A tyrosine sits beside a histidine in a loop of archease, a protein from Nitrososphaerota. That loop, with nearby helices and strands, forms the site for a 63-residue minibinder whose two helices face the target. Every structure and binding outcome here is computed, not measured.

The target sequence: MVVAGGYRFLDHMTDAVIEAYGNTLEEAFVQGARGLVDTMVDISAVRPVTEIKIEAEGHDLESLLFDWLDKVMLLMVSDGVAMSEFSVKIQKQDDDSYSLTGTAKGEKIDLARHHYKVEIKAITYHEMLVRQENDRVTIRFLMDL

The starting binder: NIIRRILEEAIEIYDEEAAEKREEFWALFKANGGIGNSPEQKKLHREYVKIQFVIYEIEKLLQ

This is the structural model for those sequences.
């Protein structure tokens, strides 16, 4: 909260921002999901023993990214599943929308063994970016904590 | 000019509504013992996602 002769809500002051990258859209989306998990727990402590299917869609790449990250977040914070390995396939549809099919491997969250860090409350579109330049894909997204 | 001001005010209103849905979702999550989603939690989350998308589209118009 900023207070100086007035008052405004500043999401960036209490939020986390991840930038992730790879040579493909799929790799960047995978790395974004890994960053999201690593925000809440120590991803290196998460054993990849149970497979989960995840499907996402979007009207553009940013809305696809939002849907992907939102579903990963909910599996973690709502369903109590931590994930450490991801495989993603992204397809552009005839109407220029996108679909994503993916799998993740992980296990039930154990707050002590996984070294719980912070609660993630939501994904936002604020400052969300998908950029493709010179065979390098970069994504950026902001999480409310 | 007037259209831009209207859109900016709409974003402010939608930001407040999205925050309310997010807070209601997490209040229910805590009240229900944590893990899992009730139908009401799912509805609140869908509403949050829809409002966020509206904000996203309005912000594109202002750029």
């Amino acid at each position: 909260m900023v207070v100086a002769g007035g008052y405004r809500f500043l999401d960036h002051m209490t939020d986390a921002v991840i930038e992730a990258y790879g040579n493909t859209l799929e790799e960047a989306f995978v790395q974004g999901a890994r960053g999201l998990v690593d925000t809440m727990v120590d991803i290196s402590a998460v054993r990849p023993v149970t497979e989960i299917k995840i499907e996402a869609e979007g009207h553009d790449l940013e809305s696809l990214l939002f849907d992907w990250l939102d579903k990963v977040m909910l599996l973690m914070v709502s369903d109590g599943v931590a994930m450490s390995e991801f495989s993603v396939k992204i397809q552009k549809q005839d109407d220029d929308s996108y679909s994503l099919t993916g799998t993740a491997k992980g296990e039930k969250i154990d707050l002590a063994r996984h070294h719980y860090k912070v609660e993630i409350k939501a994904i936002t579109y604020h400052e969300m970016l998908v950029r493709q330049e010179n065979d390098r894909v970069t994504i950026r997204f902001l999480m409310d904590l | 000019n007037i259209i831009r001001r209207i859109l900016e005010e709409a974003i402010e209103i939608y930001d407040e509504e999205a925050a309310e849905k997010r807070e209601e979702f997490w209040a229910l999550f805590k009240a229900n013992g944590g893990i899992g989603n009730s139908p009401e939690q799912k509805k609140l989350h869908r509403e949050y996602v829809k409002i966020q998308f509206v904000i996203y589209e309005i912000e594109k118009l202002l750029q």

Each variant makes one or two swaps in the baseline, the best binder so far.

Q: Would you expect Arg22 to Ile to help this binder engage the target? In the first helix, Arg22 rests against target Lys121 and Ala122 and forms a salt bridge with Asp144.

A: No, predicted engagement seems unaffected, and the baseline stays. Ile keeps only the Ala122 contact, so the salt bridge appears dispensable.

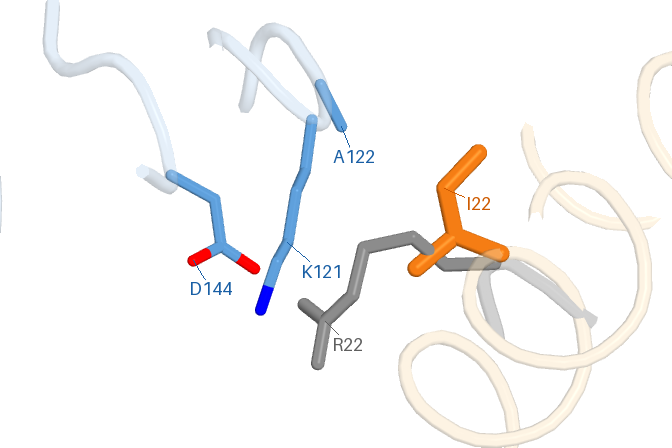
Arg22 to Ile near Lys121, Ala122 and Asp144, with the old side chain gray, the new one orange and target residues blue. Each close-up shows one of several predicted models, with close polar atoms joined by dashes; only those that persist from model to model count as bonds in the text.

Q: Do Gly36 to Ser and Tyr56 to Met together compromise recognition? Gly36, in a loop, makes a backbone hydrogen bond with target Ser78. Tyr56, in the second helix, hydrogen-bonds to target Asp60 and lies against Glu62 and Tyr125.

A: Yes, predicted recognition is compromised. Ser only grazes Ser78, and Met retains just Tyr125. Both hydrogen bonds go, but the blame can't be divided between the swaps.

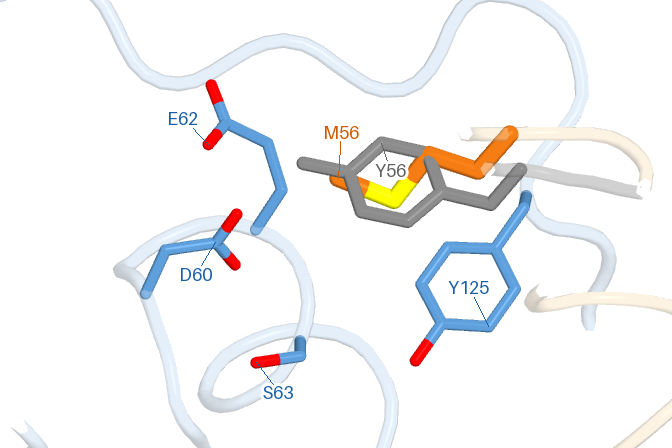
Tyr56 to Met beside target Asp60, Glu62 and Tyr125.

Q: Is binding better after Tyr56 to His alone, at that same Asp60 contact, or not?

A: Not better; about unchanged in the model, so Tyr stays. His still bonds to Asp60 and touches Glu62 and Tyr125. A smaller ring that can donate a hydrogen bond seems sufficient.

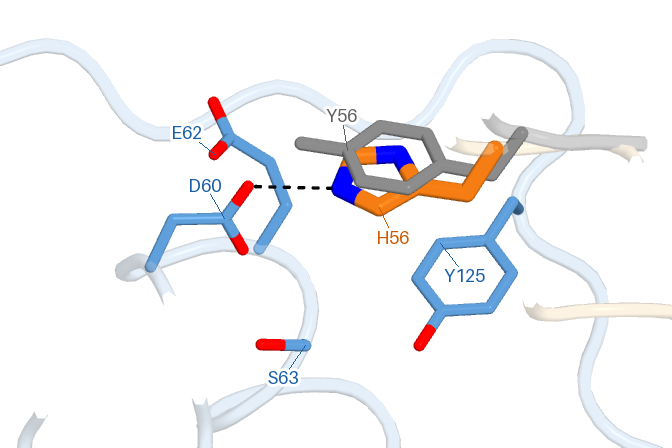
Tyr56 to His beside target Asp60, Glu62 and Tyr125.

Q: Should Tyr48 to Phe help engagement? This second-helix residue leans on target Ala122 and hydrogen-bonds to the backbone of Ile123.

A: No, it is expected to hinder engagement. Phe keeps Ala122 but has no hydroxyl to offer Ile123, the likely cause. Contacts elsewhere shift too, and binder Arg22 loses its salt bridge.

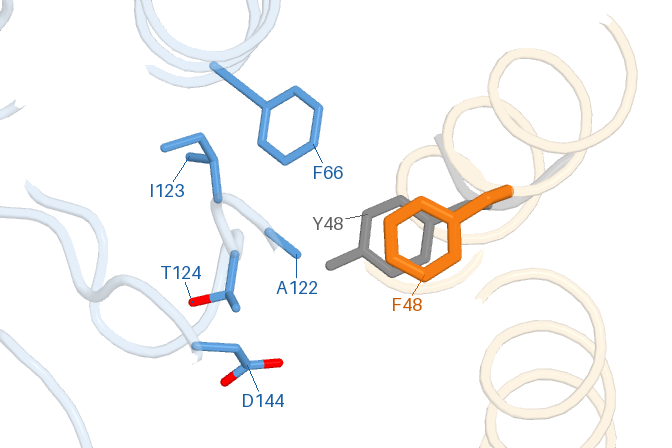
Tyr48 to Phe near target Ala122 and Ile123.

Q: Does Tyr56 to Leu, replacing the ring beside target Asp60, Glu62 and Tyr125, compromise recognition?

A: Yes, predicted recognition suffers badly. The binder finds no reliable placement, so there are no new contacts to read. Leu has neither a flat ring nor a donor, and probably suits this acidic patch poorly.

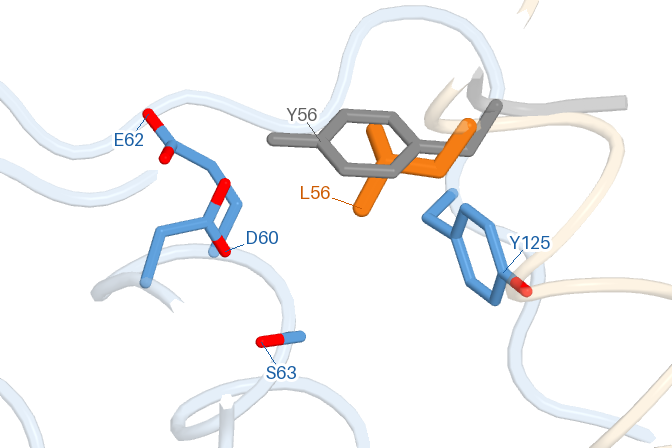
Tyr56 to Leu with target Asp60, Glu62 and Tyr125.

Q: Is binding better after Glu23 to Asp and Gly34 to His, or not? Glu23, in the first helix, has no consistent target contact, while Gly34, in the loop, just brushes target Ser78.

A: Better, yes, by prediction, and both swaps enter the baseline. Neither new residue steadily touches the target, so their contacts don't explain the gain, and neither can be credited alone.

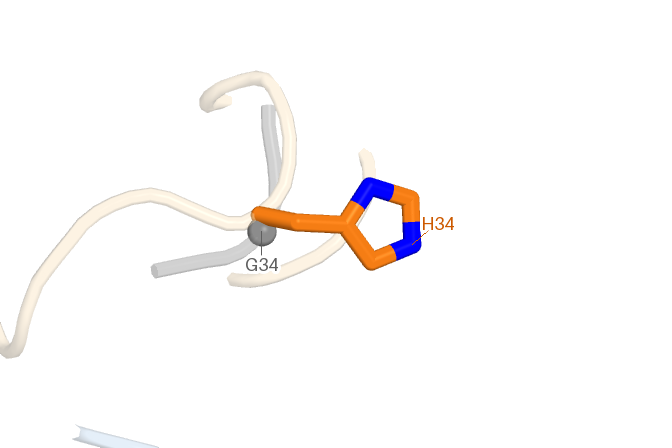
Gly34 to His, with no target residue close enough to draw.

Q: Would you expect Trp26 to His to help? In the first helix, Trp26 presses against target Val77 and Lys121 and hydrogen-bonds to the Lys121 backbone.

A: No, it should hinder engagement, according to the model. His keeps the backbone bond and adds one to Glu119, but loses Val77. The larger ring's hydrophobic reach probably matters.

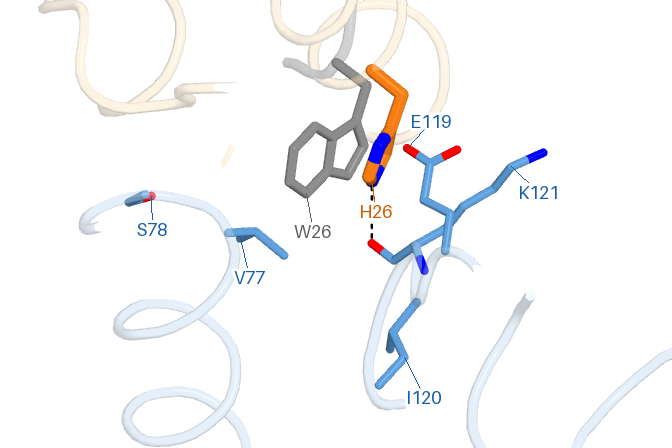
Trp26 to His near target Val77, Glu119 and Lys121.

Q: Does Phe25 to Trp compromise recognition? This first-helix residue only skims target Leu74 and Ser78.

A: No, predicted recognition improves, and Trp25 joins the baseline. It settles against Val77 and Ser78, plausibly covering surface that Phe could hardly reach. Binder Trp26 also picks up target Glu119, though binder Phe29 leaves Ser78.

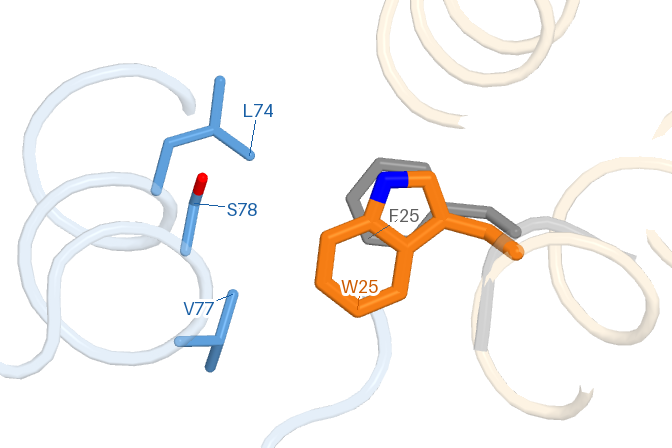
Phe25 to Trp near target Leu74, Val77 and Ser78.

Q: Is binding better after Gly36 to Leu and Gln52 to Phe, or not? Gly36 bonds through its backbone to target Ser78. Gln52, in the second helix, contacts target Phe66, Thr124 and Tyr125 and hydrogen-bonds to the Tyr125 backbone.

A: Not. It's predicted to be far worse, with no dependable bound arrangement. Leu may strain the loop, and Phe can't replace the amide's bond; either or both could be responsible.

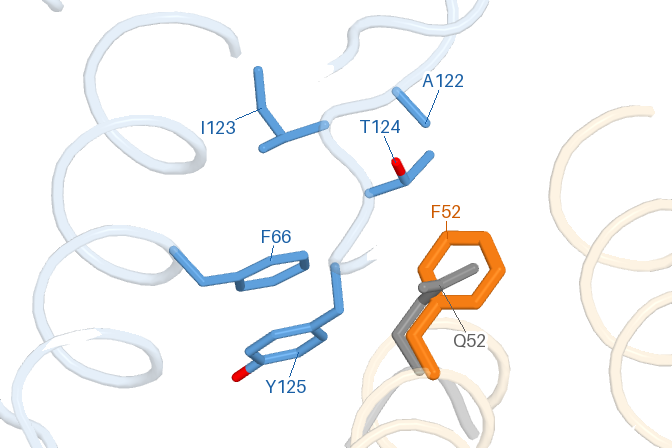
Gln52 to Phe near target Phe66, Thr124 and Tyr125.

Q: Should Tyr56 to His help on the current baseline, where Tyr still meets target Asp60, Glu62 and Tyr125?

A: No, modelled engagement seems unaffected, and Tyr remains. His preserves all these contacts, including the Asp60 hydrogen bond, again suggesting that either polar ring will do.

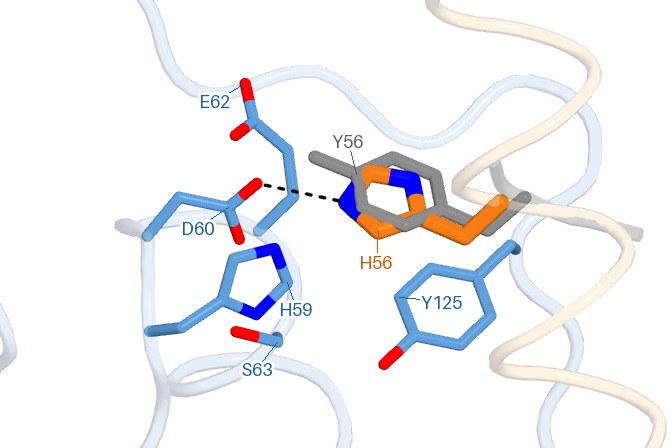
Tyr56 to His among target His59, Asp60, Glu62 and Tyr125.

Q: Does Gln52 to Asn compromise recognition? It shortens the side chain that spans target Phe66, Thr124 and Tyr125.

A: Yes, recognition is predicted to be compromised. Asn touches only Tyr125 and misses its backbone bond, presumably because the amide falls one carbon short. Binder Asp15 and Glu59 also lose their hydrogen bonds to target His126.

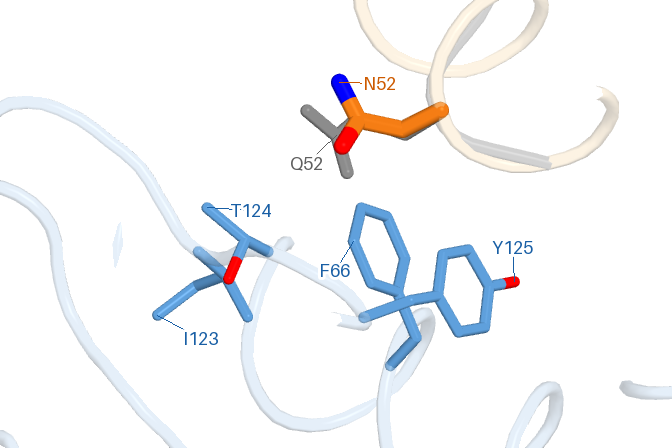
Gln52 to Asn near target Phe66, Thr124 and Tyr125.

Q: Is binding better after Trp26 to Phe, or not? Trp26 now covers target Val77, Glu119 and Lys121, bonding to the Lys121 backbone.

A: Not. It's far worse in the prediction. Phe still touches Glu119 and Lys121 but gives up both Val77 and the hydrogen bond. His kept that bond, so the position seems to want both size and a ring NH.

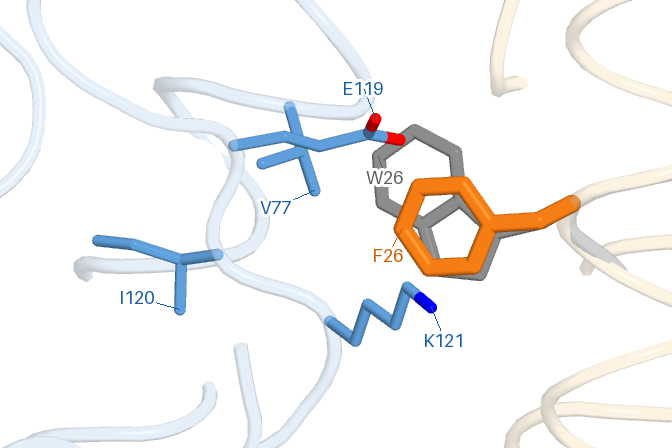
Trp26 to Phe near target Val77, Glu119 and Lys121.

Q: Would you expect His45 to Met to help? In the second helix, His45 hydrogen-bonds to target Asp70 and sits against Leu74.

A: No, it is predicted to hinder engagement severely, and no trustworthy complex emerges. Met might suit Leu74, but it likely leaves the Asp70 carboxylate without a partner.

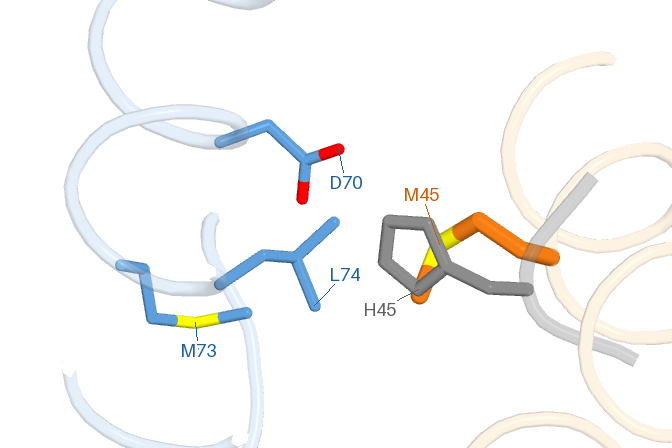
His45 to Met near target Asp70, Met73 and Leu74.

Q: Do Asp15 to Ser and Tyr56 to Glu compromise recognition? Asp15, in the first helix, hydrogen-bonds to target His126, and Tyr56 to target Asp60.

A: Yes, computed recognition is heavily compromised, with no convincing placement. Charge repulsion from Asp60 and Glu62 is a plausible cause, though the Asp15 swap may contribute.

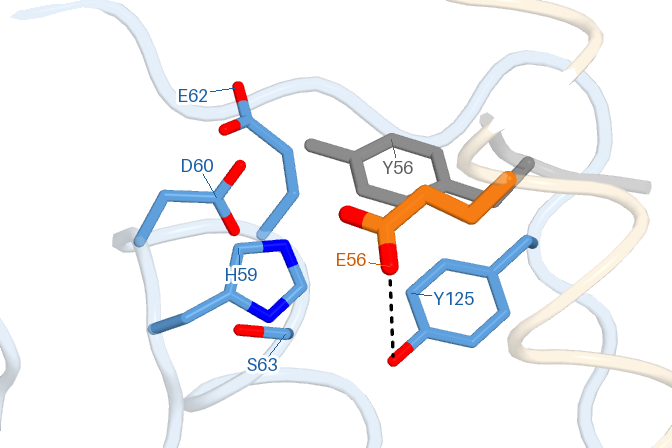
Tyr56 to Glu with target Asp60, Glu62 and Tyr125.

Q: Is binding better after Gly36 to Thr, at the loop's backbone bond to target Ser78, or not?

A: Not. It's modelled as worse. Thr makes no lasting target contact, and binder Trp25 slips off target Val77. The loop may need a backbone shape that glycine adopts most easily.

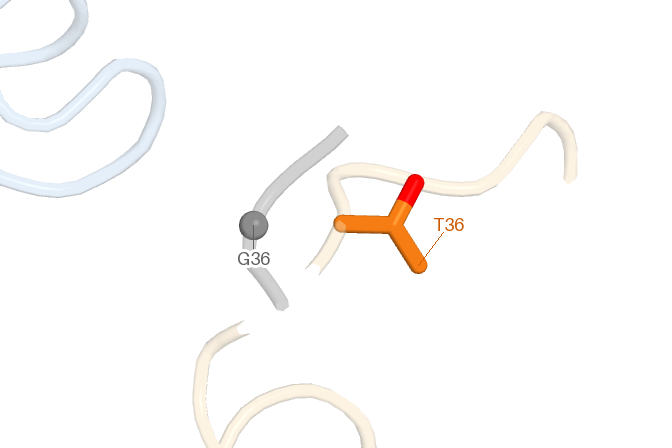
Gly36 to Thr, with the old binder laid onto the new pose and no target residue close enough to draw.

Q: Should Gly36 to Arg, a long, charged side chain at that same Ser78 contact, help engagement?

A: No, it is expected to hinder engagement. Arg only grazes target Ser78 and Asp79, and the hydrogen bond disappears. As with Ser and Thr, adding a side chain seems to disturb the loop's fit.

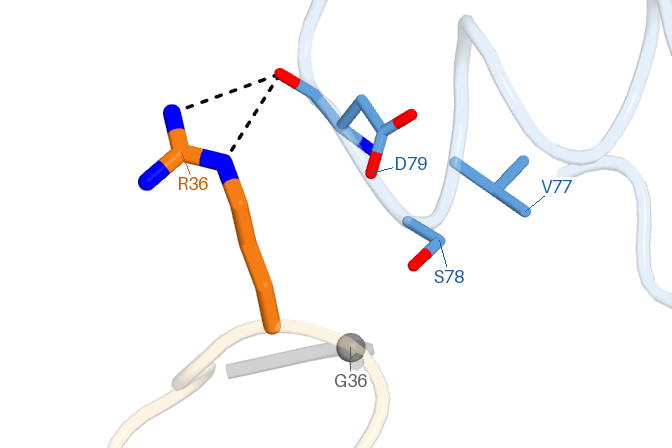
Gly36 to Arg near target Val77, Ser78 and Asp79.

Q: Does Glu59 to Leu compromise recognition? In the second helix, Glu59 hydrogen-bonds to target His126.

A: No, predicted recognition improves, and Leu59 is kept. It nestles against Tyr125 and His126, while binder Asp15 adds packing to its own His126 bond and binder Phe53 leaves Tyr125. Covering the two rings seems worth more than Glu's hydrogen bond.

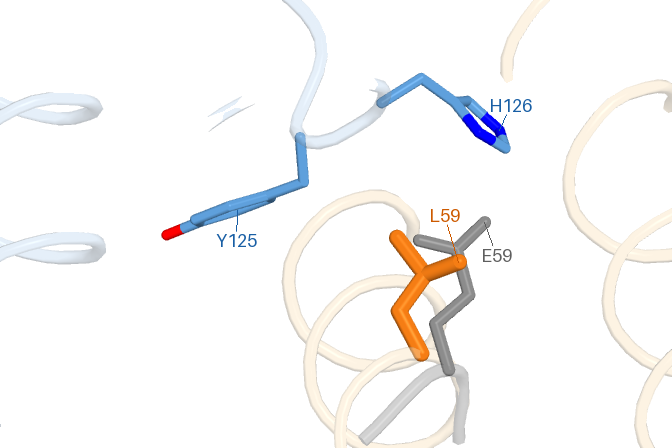
Glu59 to Leu beside target Tyr125 and His126.

That variant is the best overall, with a confidently modelled interface and far better predicted binding than the start. It carries Glu23 to Asp, Phe25 to Trp, Gly34 to His and Glu59 to Leu.

The final binder: NIIRRILEEAIEIYDEEAAEKRDEWWALFKANGHIGNSPEQKKLHREYVKIQFVIYEILKLLQ

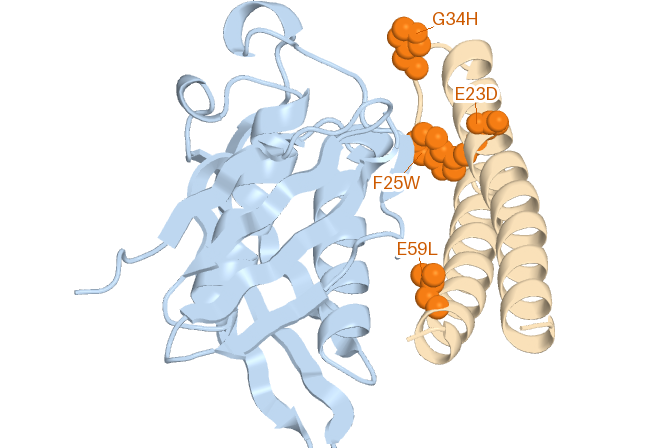
The final complex, with the target pale blue, the binder pale orange and side chains that differ from the start as orange spheres.

So what does this target want? The predictions favor side chains that both pack and hydrogen-bond. Three reach the target's backbone: binder Trp26 to Lys121, Tyr48 to Ile123 and Gln52 to Tyr125. Two polar rings meet its acids: binder His45 at Asp70, and Tyr or His at position 56 against Asp60. Hydrophobic cover is favored from binder Trp25 over target Val77 and Ser78, and from binder Leu59 over target Tyr125 and His126. Binder Arg22 appears replaceable, while Asp23 and His34 are supported only as a pair.

In the binder, the predictions argue against replacing Gly36, shrinking Trp26 or Gln52, removing the donor at 45 or 48, and putting an aliphatic or, less certainly, an acidic side chain at 56.